# A helical minibinder against a chitin-binding type-3 domain-containing protein

The target is a chitin-binding type-3 domain-containing protein, possibly just one domain of the full protein.

Target sequence: MDMIKLAAEMRTALQYFVTTLDAETQLDKMLEIPSMFPAYEVGKAYKVKDVISYGVNSVGDPQLYQVLQDHTSAAEWTPDTATSLYKAIGVTEGGYPVWVQPLGASDAYNTGDIVSHNGTLYISTMDGNVWSPETYPAGWEVYAE

The starting binder has 63 residues, with two helices joined by a loop.

Starting sequence: MTEEEYAELAREYIEEFRDYARPLLRLAERDPGMRERFEGMARQALELADLIARDLAEREAAQ

Modelled complex:
């Protein structure tokens, strides 16, 4: 019991810490720790600039959303459809995720994954791709929508 | 809460905190301005994971 209480308090401290990151200036850091953001909950009071996770993006990472208006969430208005309440972050306007440095094989990109890196879209030419387009250009091709 | 329920929850927390530490330590290497914050969060998560793991092992040994 004492250990479980301490663990819950630590999770709360970690979630509070991630709320101190600013999506405008530190998005790249937030995208490296997407699992630390709280998941979307129905019936929760959200405030402008809150960041939550809901679902996964096209490359299998948690999709982050920033809250656009103070509101209490409802099952009918999910982050992926209620665009007046939530904005997807870490994706281009076309819906392509920003490239994020993988930790290793378990979160590597695979053939056909399309990402944005420094304003250019790339498609992975290999499975197990842990490289940026700059570090290993042969692992990526420029992708035209 | 049963001992089985406790053990399952404890293992979930242990895994969660250990999984958070890797990316936090990587961010600390890249960001001198936030190094102490990222390292501090990672260290605290790892220390608590280890503490929970020891508590769980002691409970299992007492059975």
């Amino acid at each position: 019991m004492d250990m479980i209480k301490l663990a819950a308090e630590m999770r709360t401290a970690l979630q509070y810490f991630v709320t101190t990151l600013d999506a405008e200036t530190q998005l790249d850091k937030m995208l490296e720790i997407p699992s630390m953001f709280p998941a979307y909950e129905v019936g929760k009071a959200y405030k402008v600039k809150d960041v939550i996770s809901y679902g996964v993006n096209s490359v299998g990472d948690p999709q982050l959303y920033q809250v656009l208006q103070d509101h209490t969430s409802a099952a009918e208005w999910t982050p992926d459809t209620a665009t007046s309440l939530y904005k997807a972050i870490g994706v281009t306007e076309g819906g392509y995720p920003v490239w994020v440095q993988p930790l290793g094989a378990s979160d590597a990109y695979n053939t056909g994954d399309i990402v944005s890196h420094n304003g250019t879209l790339y498609i992975s030419t290999m499975d197990g791709n842990v490289w940026s387009p700059e570090t290993y250009p042969a692992g990526w091709e420029v992708y035209a929508e | 809460m049963t001992e089985e329920e406790y053990a399952e929850l404890a293992r979930e927390y242990i895994e969660e905190f250990r999984d958070y530490a890797r990316p936090l330590l990587r961010l600390a290497e890249r960001d001198p301005g936030m190094r102490e914050r990222f390292e501090g969060m990672a260290r605290q998560a790892l220390e608590l994971a280890d503490l929970i793991a020891r508590d769980l092992a002691e409970r299992e040994a007492a059975q």

The site is mostly helical. It includes a largely nonpolar stretch from target Met3 to Leu21, the charged Arg11, Asp28, Lys29 and Glu32, nearby Ile33 and Met36, and a loop around Leu103. All structures and binding effects here are computed predictions, not measurements. Each trial makes one swap in the template, the best design so far.

## Trial 1: Ile52Val

Ile52Val, in the binder's second helix, is predicted to diminish binding. Isoleucine packs against target Met3, whereas valine, one carbon smaller, only grazes Met3 and Ala7. The extra reach probably makes for a snugger fit, and the template keeps Ile52.

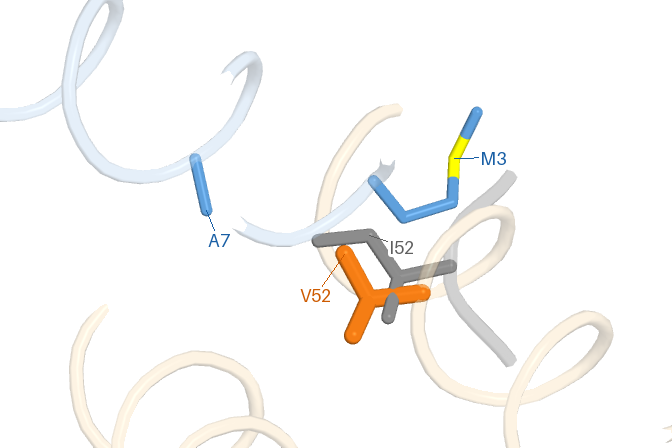
Ile52Val beside target Met3 and Ala7, with the old side chain gray, the new one orange and target residues blue. The close-ups each come from a single predicted structure, whose polar contacts are dashed; the discussion ignores those that don't recur across predictions.

## Trial 2: Arg30Trp

With Arg30Trp, predicted affinity decreases sharply. Binder Arg30, at the end of the first helix, forms salt bridges with target Asp28 and Glu32. The tryptophan variant cannot be placed reliably on the target. A bulky, neutral ring seems a poor partner for this acidic pair, so arginine stays.

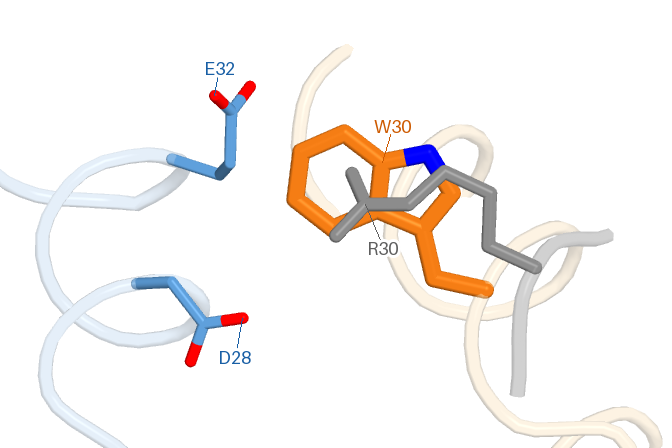
Arg30Trp with target Asp28 and Glu32.

## Trial 3: Met41Gln

Met41Gln is predicted to be very damaging. From the second helix, methionine rests on target Leu14 and Phe17, while glutamine leaves the binding arrangement uncertain. The two are similar in length, which suggests that the trouble is a polar amide against a greasy surface. Met41 is retained.

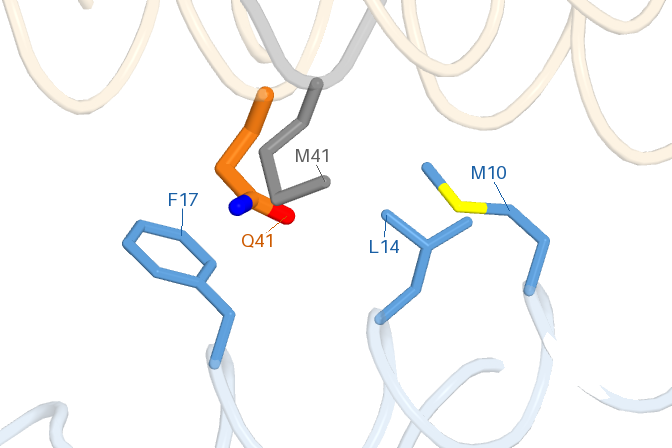
Met41Gln near target Met10, Leu14 and Phe17.

## Trial 4: Pro23Gln

Pro23Gln is expected to reduce affinity greatly. The proline lies in the binder's first helix and touches target Ile33 and Leu103. Glutamine is usually more comfortable in a helix, yet this variant has no dependable modelled complex, and no new contacts to reveal why. The swap is dropped.

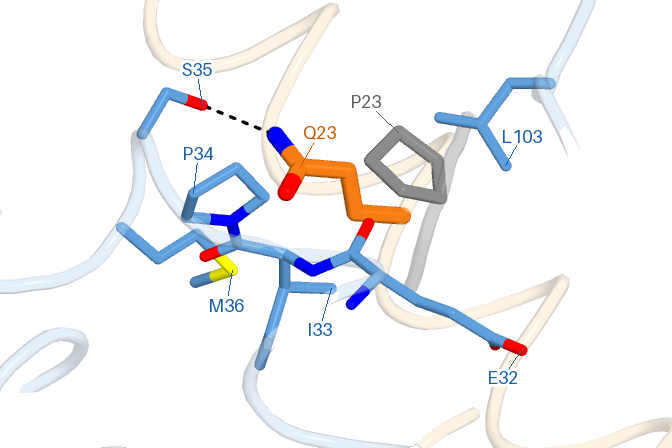
Pro23Gln among target Glu32, Ile33, Pro34, Ser35, Met36 and Leu103.

## Trial 5: Pro23Leu

Pro23Leu is predicted to be very harmful. Leucine might seem a natural match for the proline's partners, target Ile33 and Leu103, but the binder's position is again unresolved. Nonpolar character alone is apparently not enough here, and the template is unchanged.

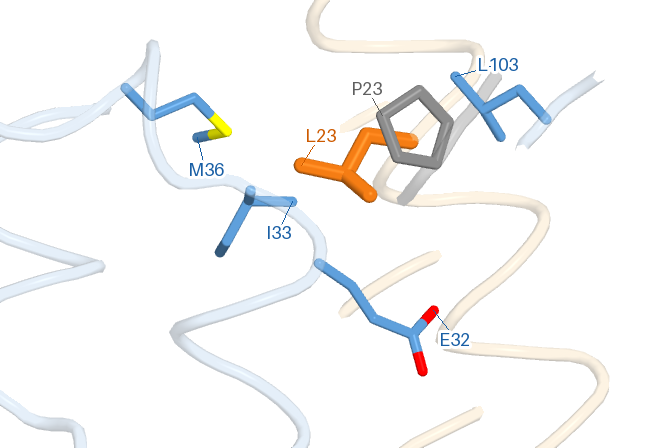
Pro23Leu, laid onto the earlier design's pose, with target Glu32, Ile33, Met36 and Leu103.

## Trial 6: Glu16Gln

Glu16Gln is predicted to diminish binding severely. The first-helix salt bridge to target Arg11 becomes a neutral hydrogen bond, and binder Tyr13 also gains a hydrogen bond to that arginine. Elsewhere, binder Arg26 loses its salt bridge to target Glu32, and binder Gln44 leaves target Met10. Since glutamine nearly preserves the shape, the missing charge is the likely cause. Glu16 stays.

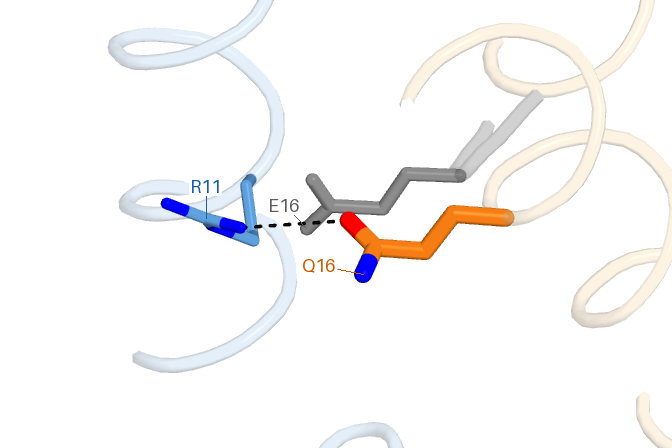
Glu16Gln next to target Arg11.

## Trial 7: Tyr13Phe

Predicted affinity decreases with Tyr13Phe. Both rings pack from the first helix onto target Ile4, Ala7 and Arg11, and phenylalanine also touches Ala8, so the contacts do not explain the result. The hydroxyl may suit a partly exposed spot beside an arginine. The template keeps tyrosine.

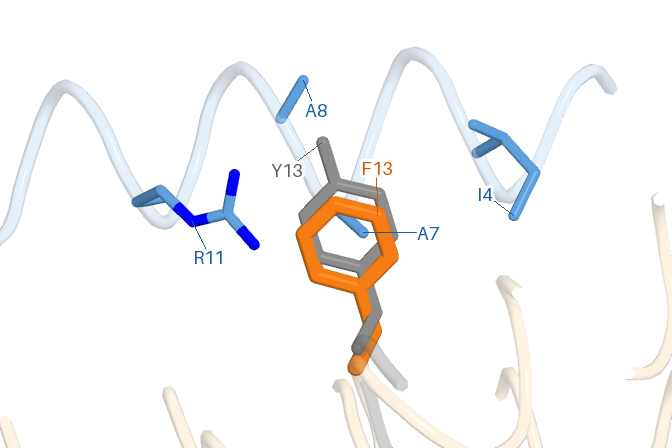
Tyr13Phe with target Ile4, Ala7, Ala8 and Arg11.

## Trial 8: Leu27Val

Leu27Val is expected to reduce affinity substantially. In the first helix, leucine lies against target Lys29, Glu32 and Ile33; with valine, no trustworthy arrangement emerges. Valine is shorter and branches next to the backbone, so it may both fall short of these residues and weaken the helix. Leu27 remains.

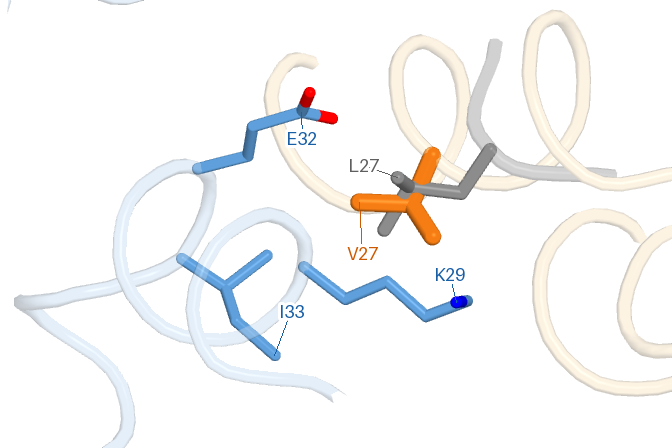
Leu27Val facing target Lys29, Glu32 and Ile33.

## Trial 9: Phe17Gln

Phe17Gln, in the binder's first helix, is predicted to be highly damaging. The ring covers target Ala7, Met10 and Leu14, whereas the glutamine variant finds no convincing fit. Losing a broad hydrophobic face over this nonpolar patch is a plausible reason, and the swap is discarded.

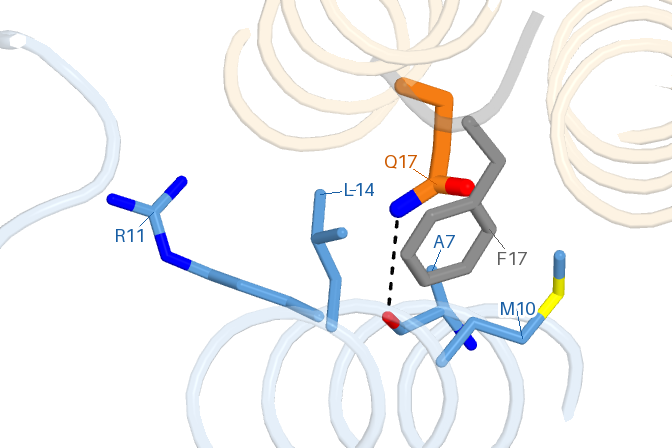
Binder Phe17Gln near target Ala7, Met10, Arg11 and Leu14.

## Trial 10: Tyr20Asp

Tyr20Asp is predicted to boost binding. The first-helix tyrosine packs on target Leu14, Ser35 and Met36 and hydrogen-bonds to the Ser35 backbone. Aspartate keeps only the Met36 contact, so the contacts do not account for the gain. Perhaps the smaller side chain relieves crowding, or its charge complements nearby target Arg11, although no salt bridge appears in this model. The Asp20 design becomes the template.

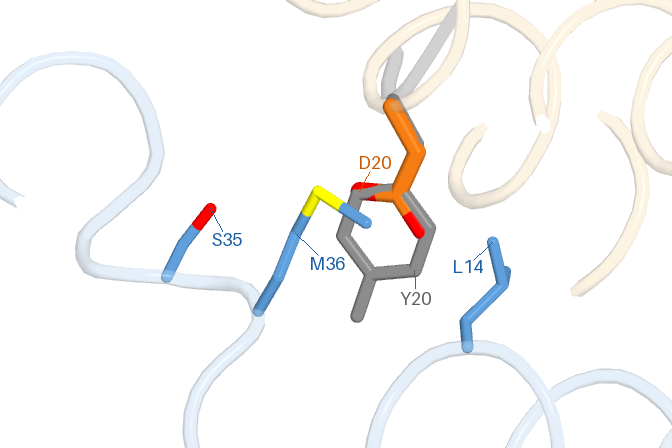
Tyr20Asp with target Leu14, Ser35 and Met36.

## Trial 11: Met34Gln

Met34Gln, in the binder's loop, is predicted to diminish binding greatly. Methionine sits on target Phe17, but glutamine merely brushes target Lys29. Binder Glu16, Asp20 and Pro23 pick up some packing, while contacts with target Glu32, Pro102 and Leu103 are lost. The aromatic ring appears to need a nonpolar partner here, and Met34 is kept.

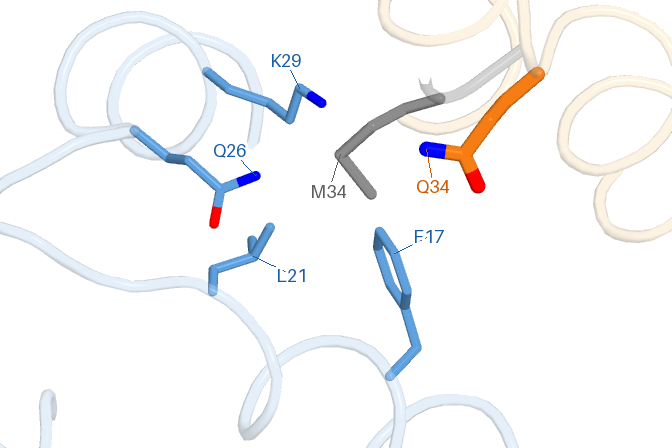
Met34Gln among target Phe17, Leu21, Gln26 and Lys29.

## Trial 12: Gln44Val

Predicted affinity decreases steeply with Gln44Val. This second-helix position switches from target Met10 to Leu14. Binder Asp20 gains a salt bridge to target Arg11, but binder Tyr13, Phe17 and Arg37 lose packing on target Arg11, Met10 and Phe17, respectively. The short, branched valine may shift how the helices sit, outweighing any benefit of added hydrophobicity. Gln44 stays.

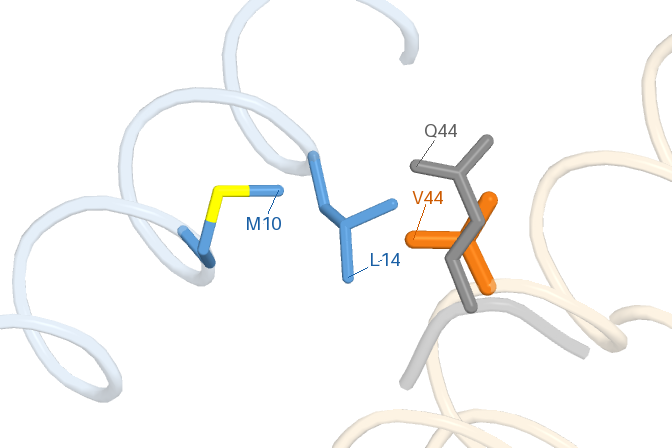
Gln44Val beside target Met10 and Leu14.

## Trial 13: Leu48Ser

Leu48Ser is predicted to be strongly harmful. Leucine reaches from the second helix to target Leu6 and Met10, while serine touches only Met10. Binder Tyr13, Phe17 and Gln44 also lose packing, despite a new salt bridge from binder Asp20 to target Arg11 and a contact from binder Ile52 to target Ala7. Small, polar serine probably leaves a gap in the hydrophobic interface. Leucine is retained.

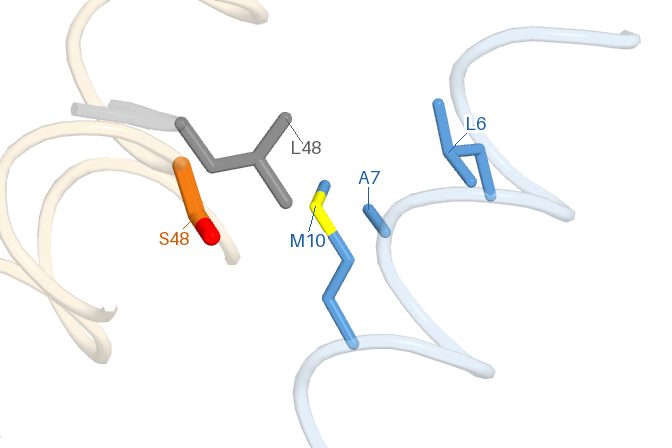
Leu48Ser with target Leu6, Ala7 and Met10.

## Trial 14: Arg26Trp

Arg26Trp is expected to reduce affinity. From the first helix, arginine forms a salt bridge with target Glu32, hydrogen-bonds to the backbone of Gln101 and Pro102, and packs on Leu103. Tryptophan simply leans on Glu32. Binder Arg30 also loses its bridge to Glu32, and binder Pro23 parts from Leu103. The ring seemingly cannot replace this polar network, so Arg26 stays.

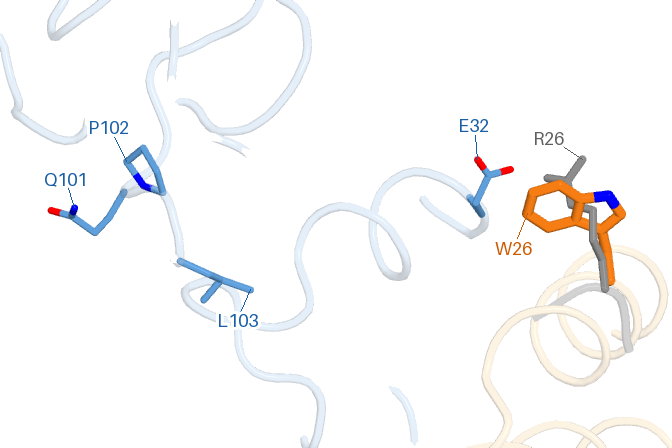
Arg26Trp near target Glu32, Gln101, Pro102 and Leu103.

## Trial 15: Pro23Lys

Pro23Lys is predicted to be advantageous. Lysine keeps the proline's contacts with target Ile33 and Leu103. Farther along the first helix, binder Tyr6, Leu9 and Ala10 gain packing on target Met3, while Tyr6 leaves target Ile4 and Tyr13 leaves Ile4 and Arg11.

Removing proline may reshape the helix, but that would also apply to glutamine and leucine. Lysine's long, positively charged side chain might suit the neighborhood of target Glu32 and Asp107, though it forms no modelled salt bridge. The earlier swaps were also made with binder Tyr20 present, so the comparison is imperfect. Lys23 joins Asp20 in the template.

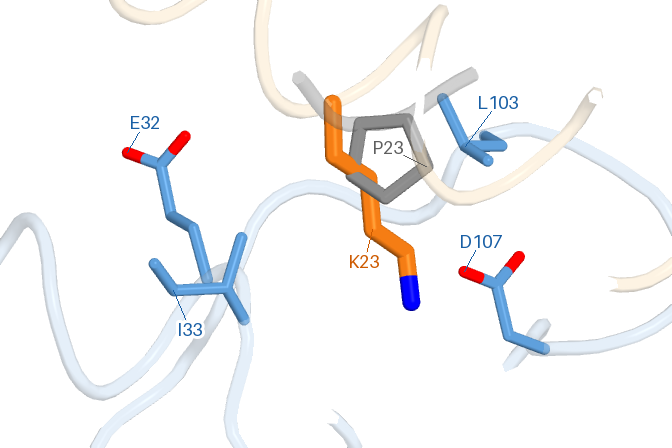
Pro23Lys with target Glu32, Ile33, Leu103 and Asp107.

## Trial 16: Arg37Lys

Arg37Lys is predicted to be tolerated, with essentially no change in binding. In the second helix, arginine packs against target Phe17 and Thr20, and lysine keeps only Phe17. Either long, positive side chain seems adequate, and the Thr20 contact may matter little. With nothing gained, the template keeps Arg37.

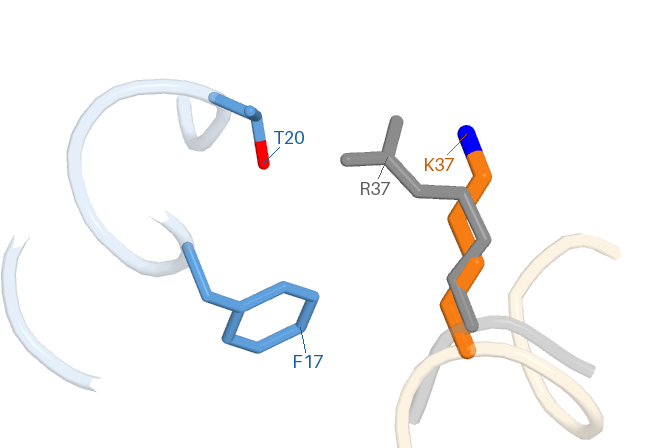
Arg37Lys next to target Phe17 and Thr20.

## Trial 17: Phe17Met

Phe17Met in the binder is expected to reduce affinity markedly. The ring now touches target Ala7, Met10 and Arg11, of which methionine retains just Arg11. Binder Leu9, Ala10 and Tyr13 all leave target Met3, and new contacts with target Val18, Ile33 and Ser35 do not compensate. Taken with the glutamine result, this suggests that the ring's size and rigid shape matter beyond hydrophobicity. The swap is not carried forward.

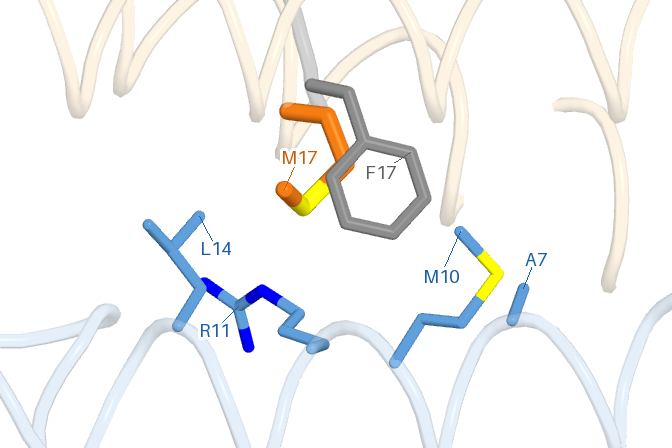
Binder Phe17Met facing target Ala7, Met10, Arg11 and Leu14.

## The final design

The best design carries Tyr20Asp and Pro23Lys. It is predicted to bind far better than the starting design, and its interface is modelled with confidence.

Final sequence: MTEEEYAELAREYIEEFRDDARKLLRLAERDPGMRERFEGMARQALELADLIARDLAEREAAQ

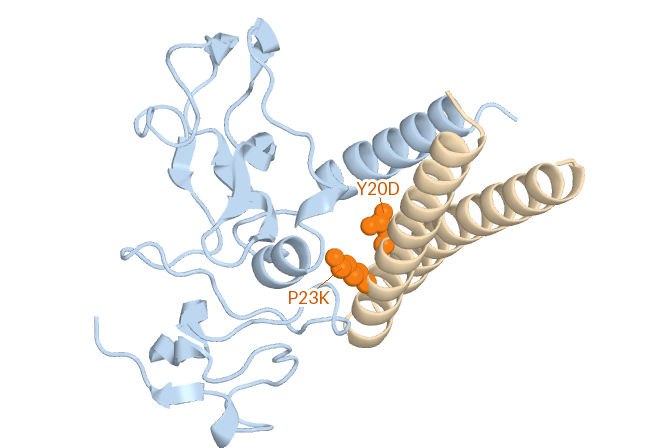
The whole final complex, with the target pale blue, the binder pale orange and the side chains that differ from the start as orange spheres.

## What this target wants from a binder

The predictions favor full-sized nonpolar side chains along the target's hydrophobic stretch. Binder Phe17 covers target Ala7 and Met10, Leu48 meets Leu6 and Met10, and Ile52 meets Met3. Binder Met34 and Met41 both rest on target Phe17, while Leu27 fills the space by target Lys29, Glu32 and Ile33. Smaller or more polar replacements at these positions are best avoided.

They also favor complementary charges: binder Glu16 opposite target Arg11, and binder Arg26 and Arg30 at the acidic patch formed by target Asp28 and Glu32. A neutral amide at 16 or tryptophan at 26 or 30 is predicted to weaken binding.

Extra hydrophobicity or extra contacts are no guarantee of a predicted gain. In the binder, tyrosine is preferred to phenylalanine at 13, glutamine to valine at 44, and aspartate to tyrosine at 20. Alongside Asp20, lysine is favored at 23, where glutamine and leucine fared poorly alongside Tyr20. Position 37 accepts either arginine or lysine.